Interviewer: The target is a NifU N-terminal domain-containing protein from Fundidesulfovibrio, possibly just one domain of it: MSTRVKDSFAQLIRPVDNFNAEGVHGCTTCKKAITLQLRIVDEKVEEAGGKAEGCFYSRQCLAALISMIKGMSIYDLYPMTNADLRPHLAVVKDDYDCDVFTIGALKLALRDYEKKMAA

The starting binder is a nanobody, numbered sequentially along its chain: EVQLVESGGGLVQAGGSLRLSCAASGSTVPSTNMRWYRQAPGKQRELVASINWRGSTNYVDSVKGRFTISRDNAENTLYLQMNSLKPEDTAVYYCWDLRVFLEAVEYWGQGTQVTVSS

A model of the two together, with the target as the first chain:
């Protein structure tokens, strides 16, 4: 039995309470930025969320990433690429960088986490 | 549209084993995350185990070391191997599948009963 909502990506793309890793990638002045937020506990992604500015494809990419990484060890996140997102995209367009921006946000979130753990 | 069909439940003695299966059909978009939930009489539904698209797994503490979630790469089938079963594992077990494409949609199976007698 399926569950449907008016904006189905909103069930995934929402702020994360007490996040300890955040990455923002993309063009904020163009309103095409992807924000990923993670709460990492015991080196696993306990919760993931964020926001996606811009078009449907930005939201699609971020929703896919969020759904893919919950419960993963952070060590399995480092090798992810935009190719991992492509099966979940309705159209892959050469002039859209939503998958690149989304993976970029992940890499920046991991860097943010590493800085916080080193402090 | 995805359909999930669980099987493999039944009655088993404490200390025994069961393997649950969940066959998924109806979509070419791969699953991002699959889970087993369970609901004992008078209790809320609880997460038991999850497996993501790359095979990364997670378990609730009460089943760690006894239960193993897995997925057949070719068959769209999710499994739960349950060893060293205890009476407190008695519940209806549900398969859960999240698909993200044009929409993000959660799918639930009908459930399969597991009963562990002492």
């Amino acid at each position: 039995m399926s569950t449907r909502v008016k904006d189905s990506f909103a069930q995934l793309i929402r702020p994360v309470d007490n996040f300890n890793a955040e990455g923002v990638h993309g063009c904020t002045t163009c309103k095409k930025a992807i924000t990923l937020q993670l709460r990492i506990v015991d080196e696993k992604v306990e919760e993931a969320g964020g926001k996606a500015e811009g078009c449907f494809y930005s939201r699609q990419c971020l929703a896919a990433l969020i759904s893919m990484i919950k419960g993963m060890s952070i060590y399995d996140l480092y090798p992810m690429t935009n190719a991992d997102l492509r099966p979940h995209l309705a159209v892959v367009k050469d002039d859209y960088d939503c998958d690149v921006f989304t993976i970029g946000a992940l890499k920046l979130a991991l860097r943010d986490y590493e800085k916080k753990m080193a402090a | 549209e995805v359909q999930l069909v669980e099987s493999g439940g039944g009655l088993v003695q404490a200390g025994g084993s069961l393997r649950l299966s969940c066959a998924a059909s109806g979509s070419t978009v791969p699953s991002t995350n699959m889970r087993w939930y369970r609901q004992a009489p008078g209790k809320q539904r609880e997460l038991v185990a999850s497996i993501n698209w790359r095979g990364s797994t997670n378990y609730v503490d009460s089943v760690k070391g006894r239960f193993t979630i897995s997925r057949d790469n070719a068959e769209n089938t999710l499994y739960l191997q349950m060893n060293s079963l205890k009476p407190e594992d008695t519940a209806v077990y549900y398969c859960w599948d999240l698909r993200v494409f044009l929409e993000a949609v959660e799918y639930w199976g009908q459930g399969t009963q597991v009963t562990v007698s002492s």

Where does it sit?

Designer: Every structure and outcome here is computed, not measured. The binder's CDR1 and CDR2 loops lie against a largely helical target surface that includes S67, M68 and H88. CDR3 reaches target A63 and A64 and runs alongside the target's N-terminal segment. This design is our first reference, the running best on which each mutant is built and judged.

Interviewer: What do P30T and V105Y together do to the interaction?

Designer: Binder P30 rests on target P87 and H88, while V105 only grazes target S2 and T3. The pair is predicted to loosen it, and no reliable pose emerges. Losing proline's rigidity or adding tyrosine's bulk could be responsible.

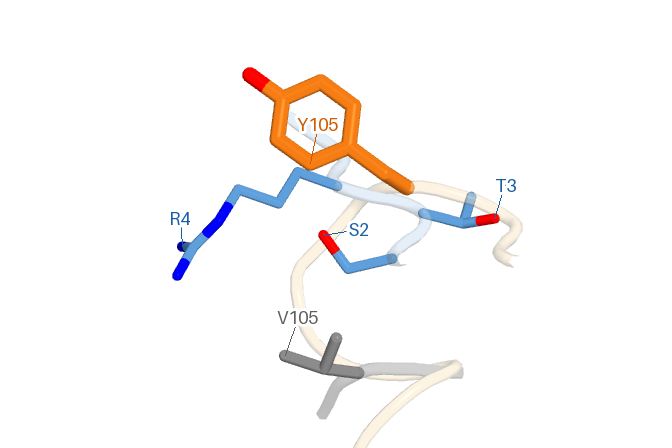
V105Y laid onto the reference pose near target S2, T3 and R4, with the old side chain gray, the new one orange and target residues blue. Here and below, any dashes link polar atoms that lie close in one sampled model; a bond that most other predictions lack is treated as absent in the text.

Interviewer: How do T32S and T57V affect binding strength?

Designer: Binder T32 hydrogen-bonds to target S67 and packs against S67, M68 and H88; T57 hardly reaches target K44. Predicted strength falls sharply, leaving the pose uncertain. Serine drops a methyl group and valine replaces a hydroxyl, but their effects can't be separated.

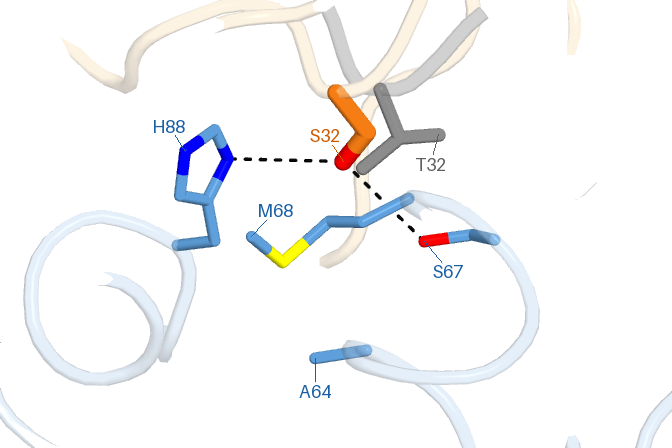
T32S beside target A64, S67, M68 and H88.

Interviewer: Is V100I good or bad news?

Designer: Binder V100 sits against target A63 and A64, its backbone hydrogen-bonded to target H88. It's very bad news for predicted binding, with no dependable placement. Valine may already fill the space over those alanines, leaving no room for another carbon.

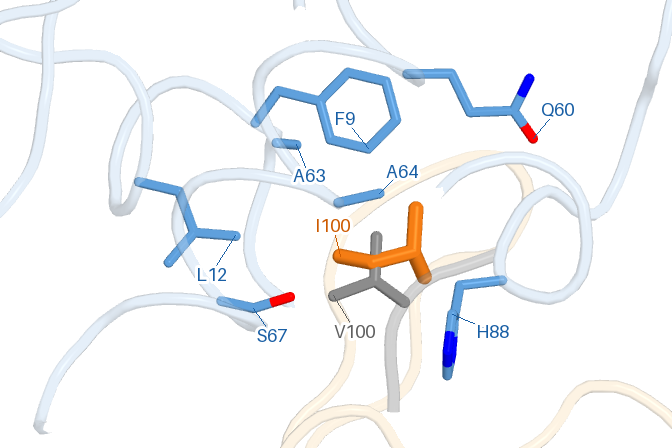
V100I among target F9, A63, A64 and H88.

Interviewer: With L98R and E103D, is binding tightened or loosened?

Designer: Binder L98 leans on target S67, and E103 forms a salt bridge with target R4. Greatly loosened, by the look of the prediction, and the pose is unresolved. Arginine may bring charge into a sheltered spot, or the shorter aspartate may miss its partner.

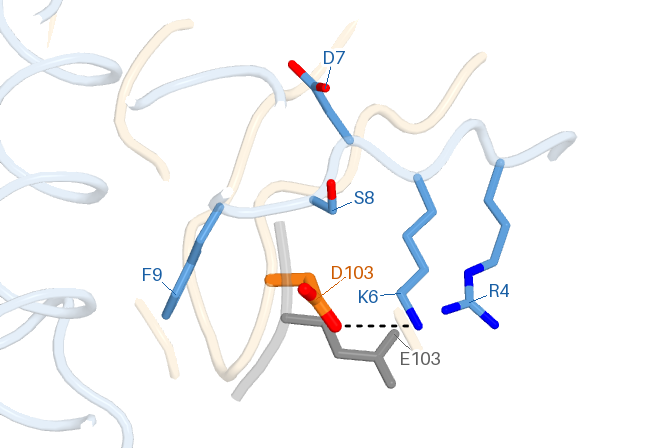
E103D near target R4, K6 and D7.

Interviewer: Would you expect W53F with E103D to change the complex's stability?

Designer: Binder W53 hydrogen-bonds to the backbone of target M68 and covers M68, M80 and D84; E103 pairs with target R4. The complex is likely destabilised, with no convincing pose. Phenylalanine lacks tryptophan's ring NH and some of its surface, though E103D could also contribute.

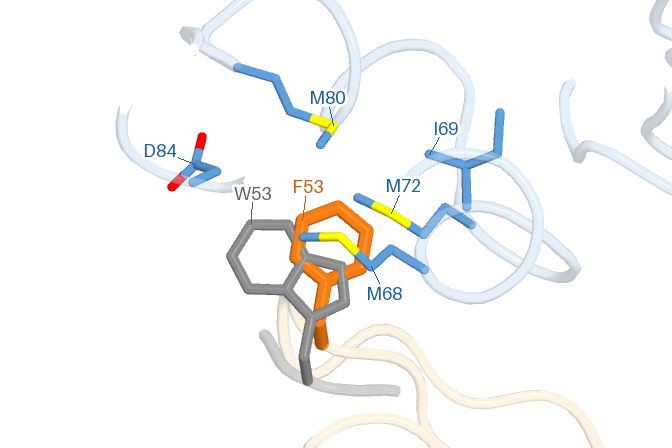
W53F laid onto the reference pose by target M68, M80 and D84.

Interviewer: What does V100L do to the interaction?

Designer: This is again the valine over target A63 and A64. The modelled interaction loosens greatly and has no settled geometry. Two differently branched, larger side chains now fare badly, which suggests a size limit.

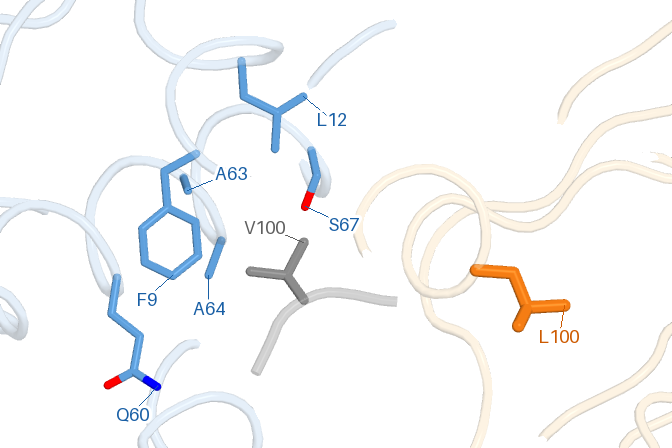
V100L laid onto the reference pose by target F9, A63 and A64.

Interviewer: What is the impact of F101D on binding strength?

Designer: Binder F101 lies against target H88, L89 and A90, with a backbone hydrogen bond to target Q60. Computed strength drops steeply, and the binder can't be placed reliably. A carboxylate probably pays heavily for shedding water beside this largely nonpolar patch.

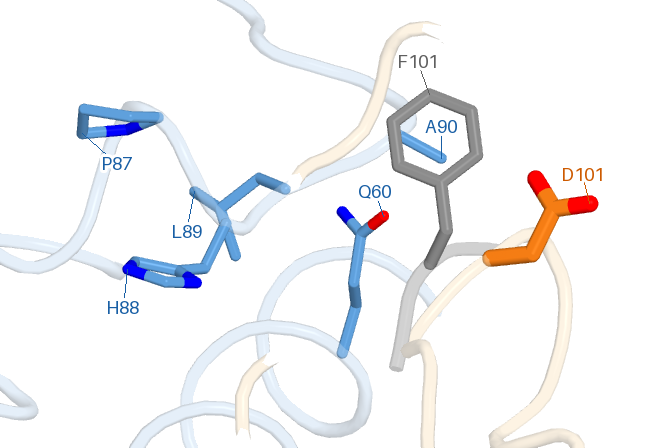
F101D near target Q60, H88, L89 and A90.

Interviewer: Are F101Y and V105T good or bad news?

Designer: F101 covers that same patch, and V105 skims target S2 and T3. It's neutral news for predicted binding, so the reference stays. Y101 keeps phenylalanine's contacts, suggesting room for the hydroxyl. T105 meets target R4, while binder Y107 and W108 lose their contacts with target S2 and M1.

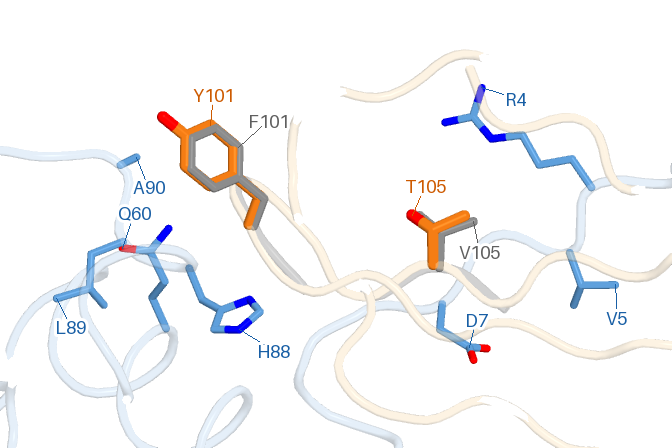
F101Y and V105T with target R4, Q60, H88, L89 and A90.

Interviewer: Does E103G tighten or loosen binding?

Designer: Binder E103 supplies the salt bridge to target R4. Binding looks much looser in the prediction, with no trustworthy pose. This mutation comes alone, so the glutamate seems to matter, although glycine may also make the loop too flexible.

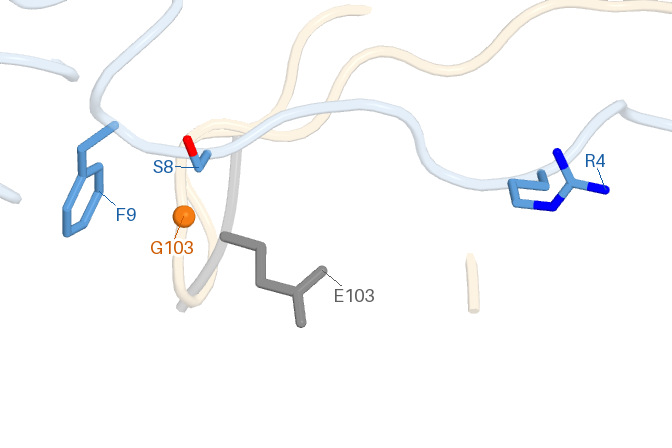
E103G near target R4, S8 and F9.

Interviewer: How would you expect R54Y to affect stability?

Designer: Binder R54 hydrogen-bonds to the backbone of target D76. The complex is likely destabilised. Y54 packs against target M72 and D76 without that bond. Elsewhere, binder E103 gains a salt bridge to target K6 and A104 leaves target S8. Arginine's hydrogen bond, and its charge near an aspartate, may be worth more than the ring's packing.

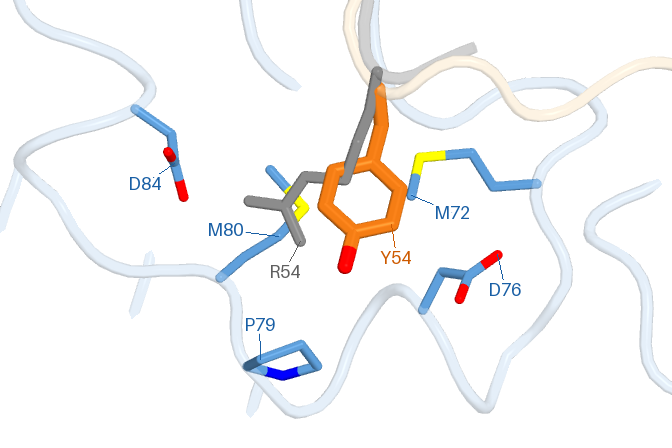
R54Y beside target M72, D76 and P79.

Interviewer: What does L98Y do to the interaction?

Designer: Binder L98 contacts only target S67. The interaction is predicted to tighten, and this mutant becomes the reference. Y98 keeps S67, reaches target L12 and hydrogen-bonds to target D7, so its longer, uncharged side chain seems to bridge a gap. Binder V100 gains target F9 and W53 gains target M72, though N52 loses its hydrogen bond to target M68 and T32 leaves target H88.

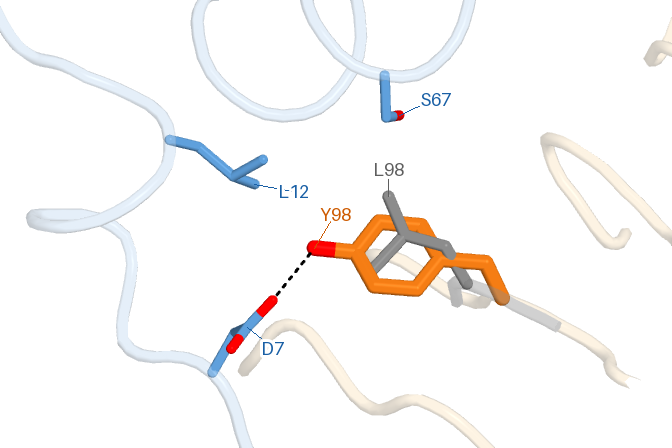
L98Y with target D7, L12 and S67.

Interviewer: How do F101I and E106G affect binding strength?

Designer: F101 still covers target H88, L89 and A90. Binder E106 now pairs backbone to backbone with target V5, its charge close to target D7. Predicted strength decreases greatly. The pose shifts: I101 moves to target S8, F9 and Q11, and G106 scarcely meets target T3 and V5. Glycine may undermine the strand-like pairing, or isoleucine may fit the original patch poorly.

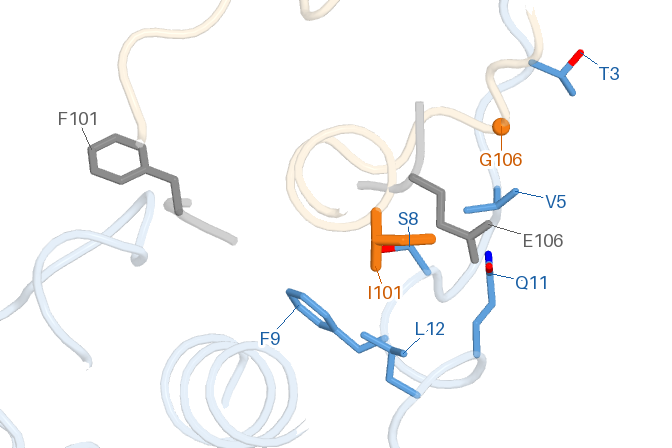
F101I and E106G, with the old binder laid onto the new pose, near target T3, V5, S8, F9 and Q11.

Interviewer: Is F101I alone good or bad news?

Designer: It replaces the ring on target H88, L89 and A90 while keeping E106. It's very bad news for modelled binding, and no clear pose forms. Being hydrophobic isn't enough here; isoleucine's branch next to the backbone may distort the loop.

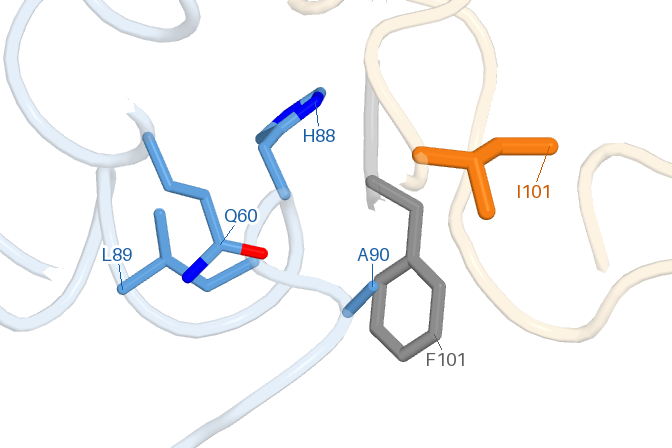
F101I near target Q60, H88, L89 and A90.

Interviewer: With N52S and F101L, is binding tightened or loosened?

Designer: Binder N52 now just brushes target M72, and F101 occupies its usual patch. Much loosened, the prediction suggests, with the placement in doubt. Leucine may be another awkward branched shape, but N52S could also unsettle CDR2.

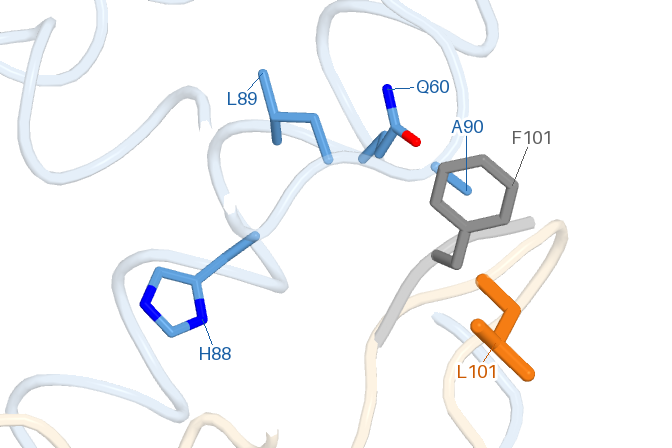
F101L beside target Q60, H88, L89 and A90.

Interviewer: Would you expect S31N and E106W to alter stability?

Designer: Binder S31 has no lasting target contact; E106 runs alongside target V5, near D7. The complex is likely much less stable, and no firm pose appears. Tryptophan may crowd the backbone pairing, though S31N isn't cleared.

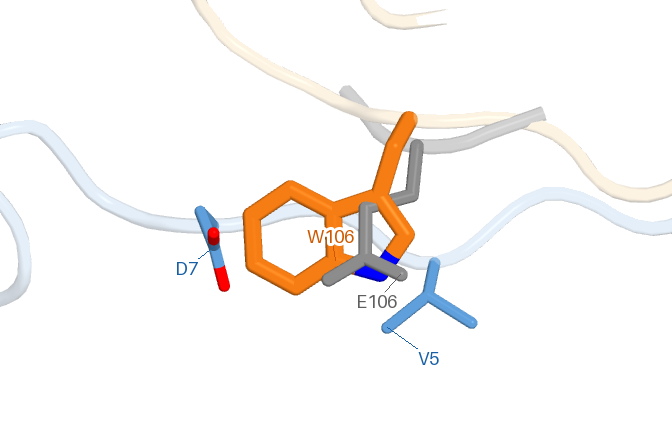
E106W laid onto the reference pose by target V5 and D7.

Interviewer: What do T32S and E106Q do to the interaction?

Designer: Binder T32 hydrogen-bonds to target S67 and touches M68, while E106 pairs with target V5 and faces D7's like charge. Nothing notable; the modelled interaction holds and the reference stays. S32 retains threonine's contacts, so serine is tolerable in this setting. Q106 keeps the pairing, packs against V5 and hydrogen-bonds to D7. The contacts don't explain why relieving that repulsion brings no net gain.

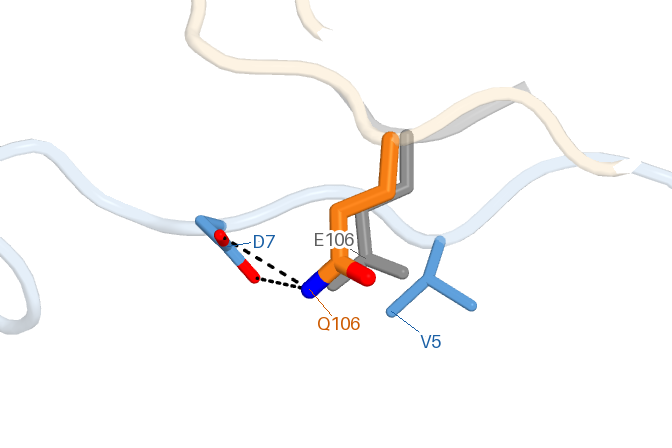
E106Q with target V5 and D7.

Interviewer: What is the impact of T32I and F101S on binding strength?

Designer: T32 has its hydrogen bond to target S67 and its contact with M68, and F101 covers target H88, L89 and A90. Predicted strength increases greatly, making this the reference. I32 gives up the hydrogen bond but packs against S67, M68 and H88. S101 only skims target F9, F56, Q60 and A90. Binder Y98 loses target D7 and L12, and V100 loses its backbone bond to H88.

Isoleucine may fill its site better while a small, neutral serine lets CDR3 resettle. Neither can take the credit alone, and the contacts don't fully explain so large a gain.

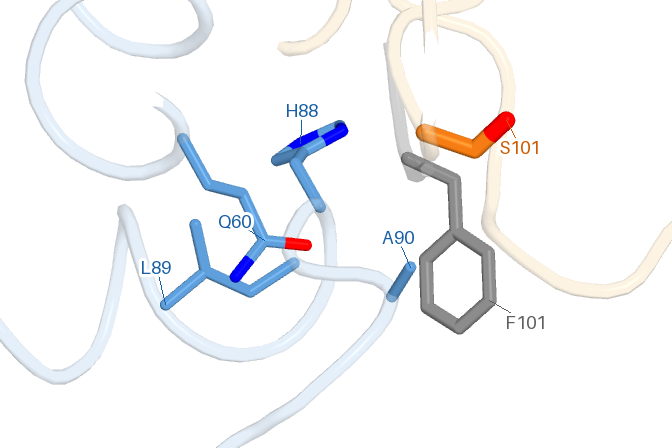
F101S near target Q60, H88, L89 and A90.

Interviewer: Which design comes out best overall?

Designer: The one carrying T32I, L98Y and F101S: EVQLVESGGGLVQAGGSLRLSCAASGSTVPSINMRWYRQAPGKQRELVASINWRGSTNYVDSVKGRFTISRDNAENTLYLQMNSLKPEDTAVYYCWDYRVSLEAVEYWGQGTQVTVSS

Its predicted binding is far better than the start's, with moderate confidence in the interface.

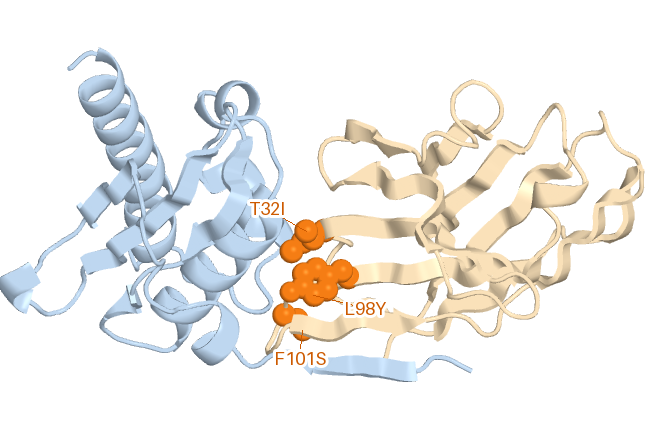
The whole final complex, with the target pale blue, the binder pale orange and side chains that differ from the start as orange spheres.

Interviewer: So what does this target want from a binder?

Designer: The predictions favor close packing on the helical surface: binder P30 on target P87 and H88, I32 on target S67, M68 and H88, Y98 on target S67, and a compact V100 over target F9, A63 and A64. In CDR2, they favor keeping W53 against the target's methionines and R54 as a hydrogen-bond donor to target D76's backbone.

Along the target's N-terminal strand, they favor an acidic binder E103, which ends up paired with target K6, and backbone pairing from binder A104, E106 and W108 to target D7, V5 and T3. Binder position 101 needn't be aromatic, since serine does well there alongside I32.

They disfavor enlarging V100, putting glycine at 103, tyrosine at 54, or aspartate or isoleucine at 101. Arginine at 98, phenylalanine at 53, leucine at 101 and glycine or tryptophan at 106 also look unpromising, though each appears only with a second mutation.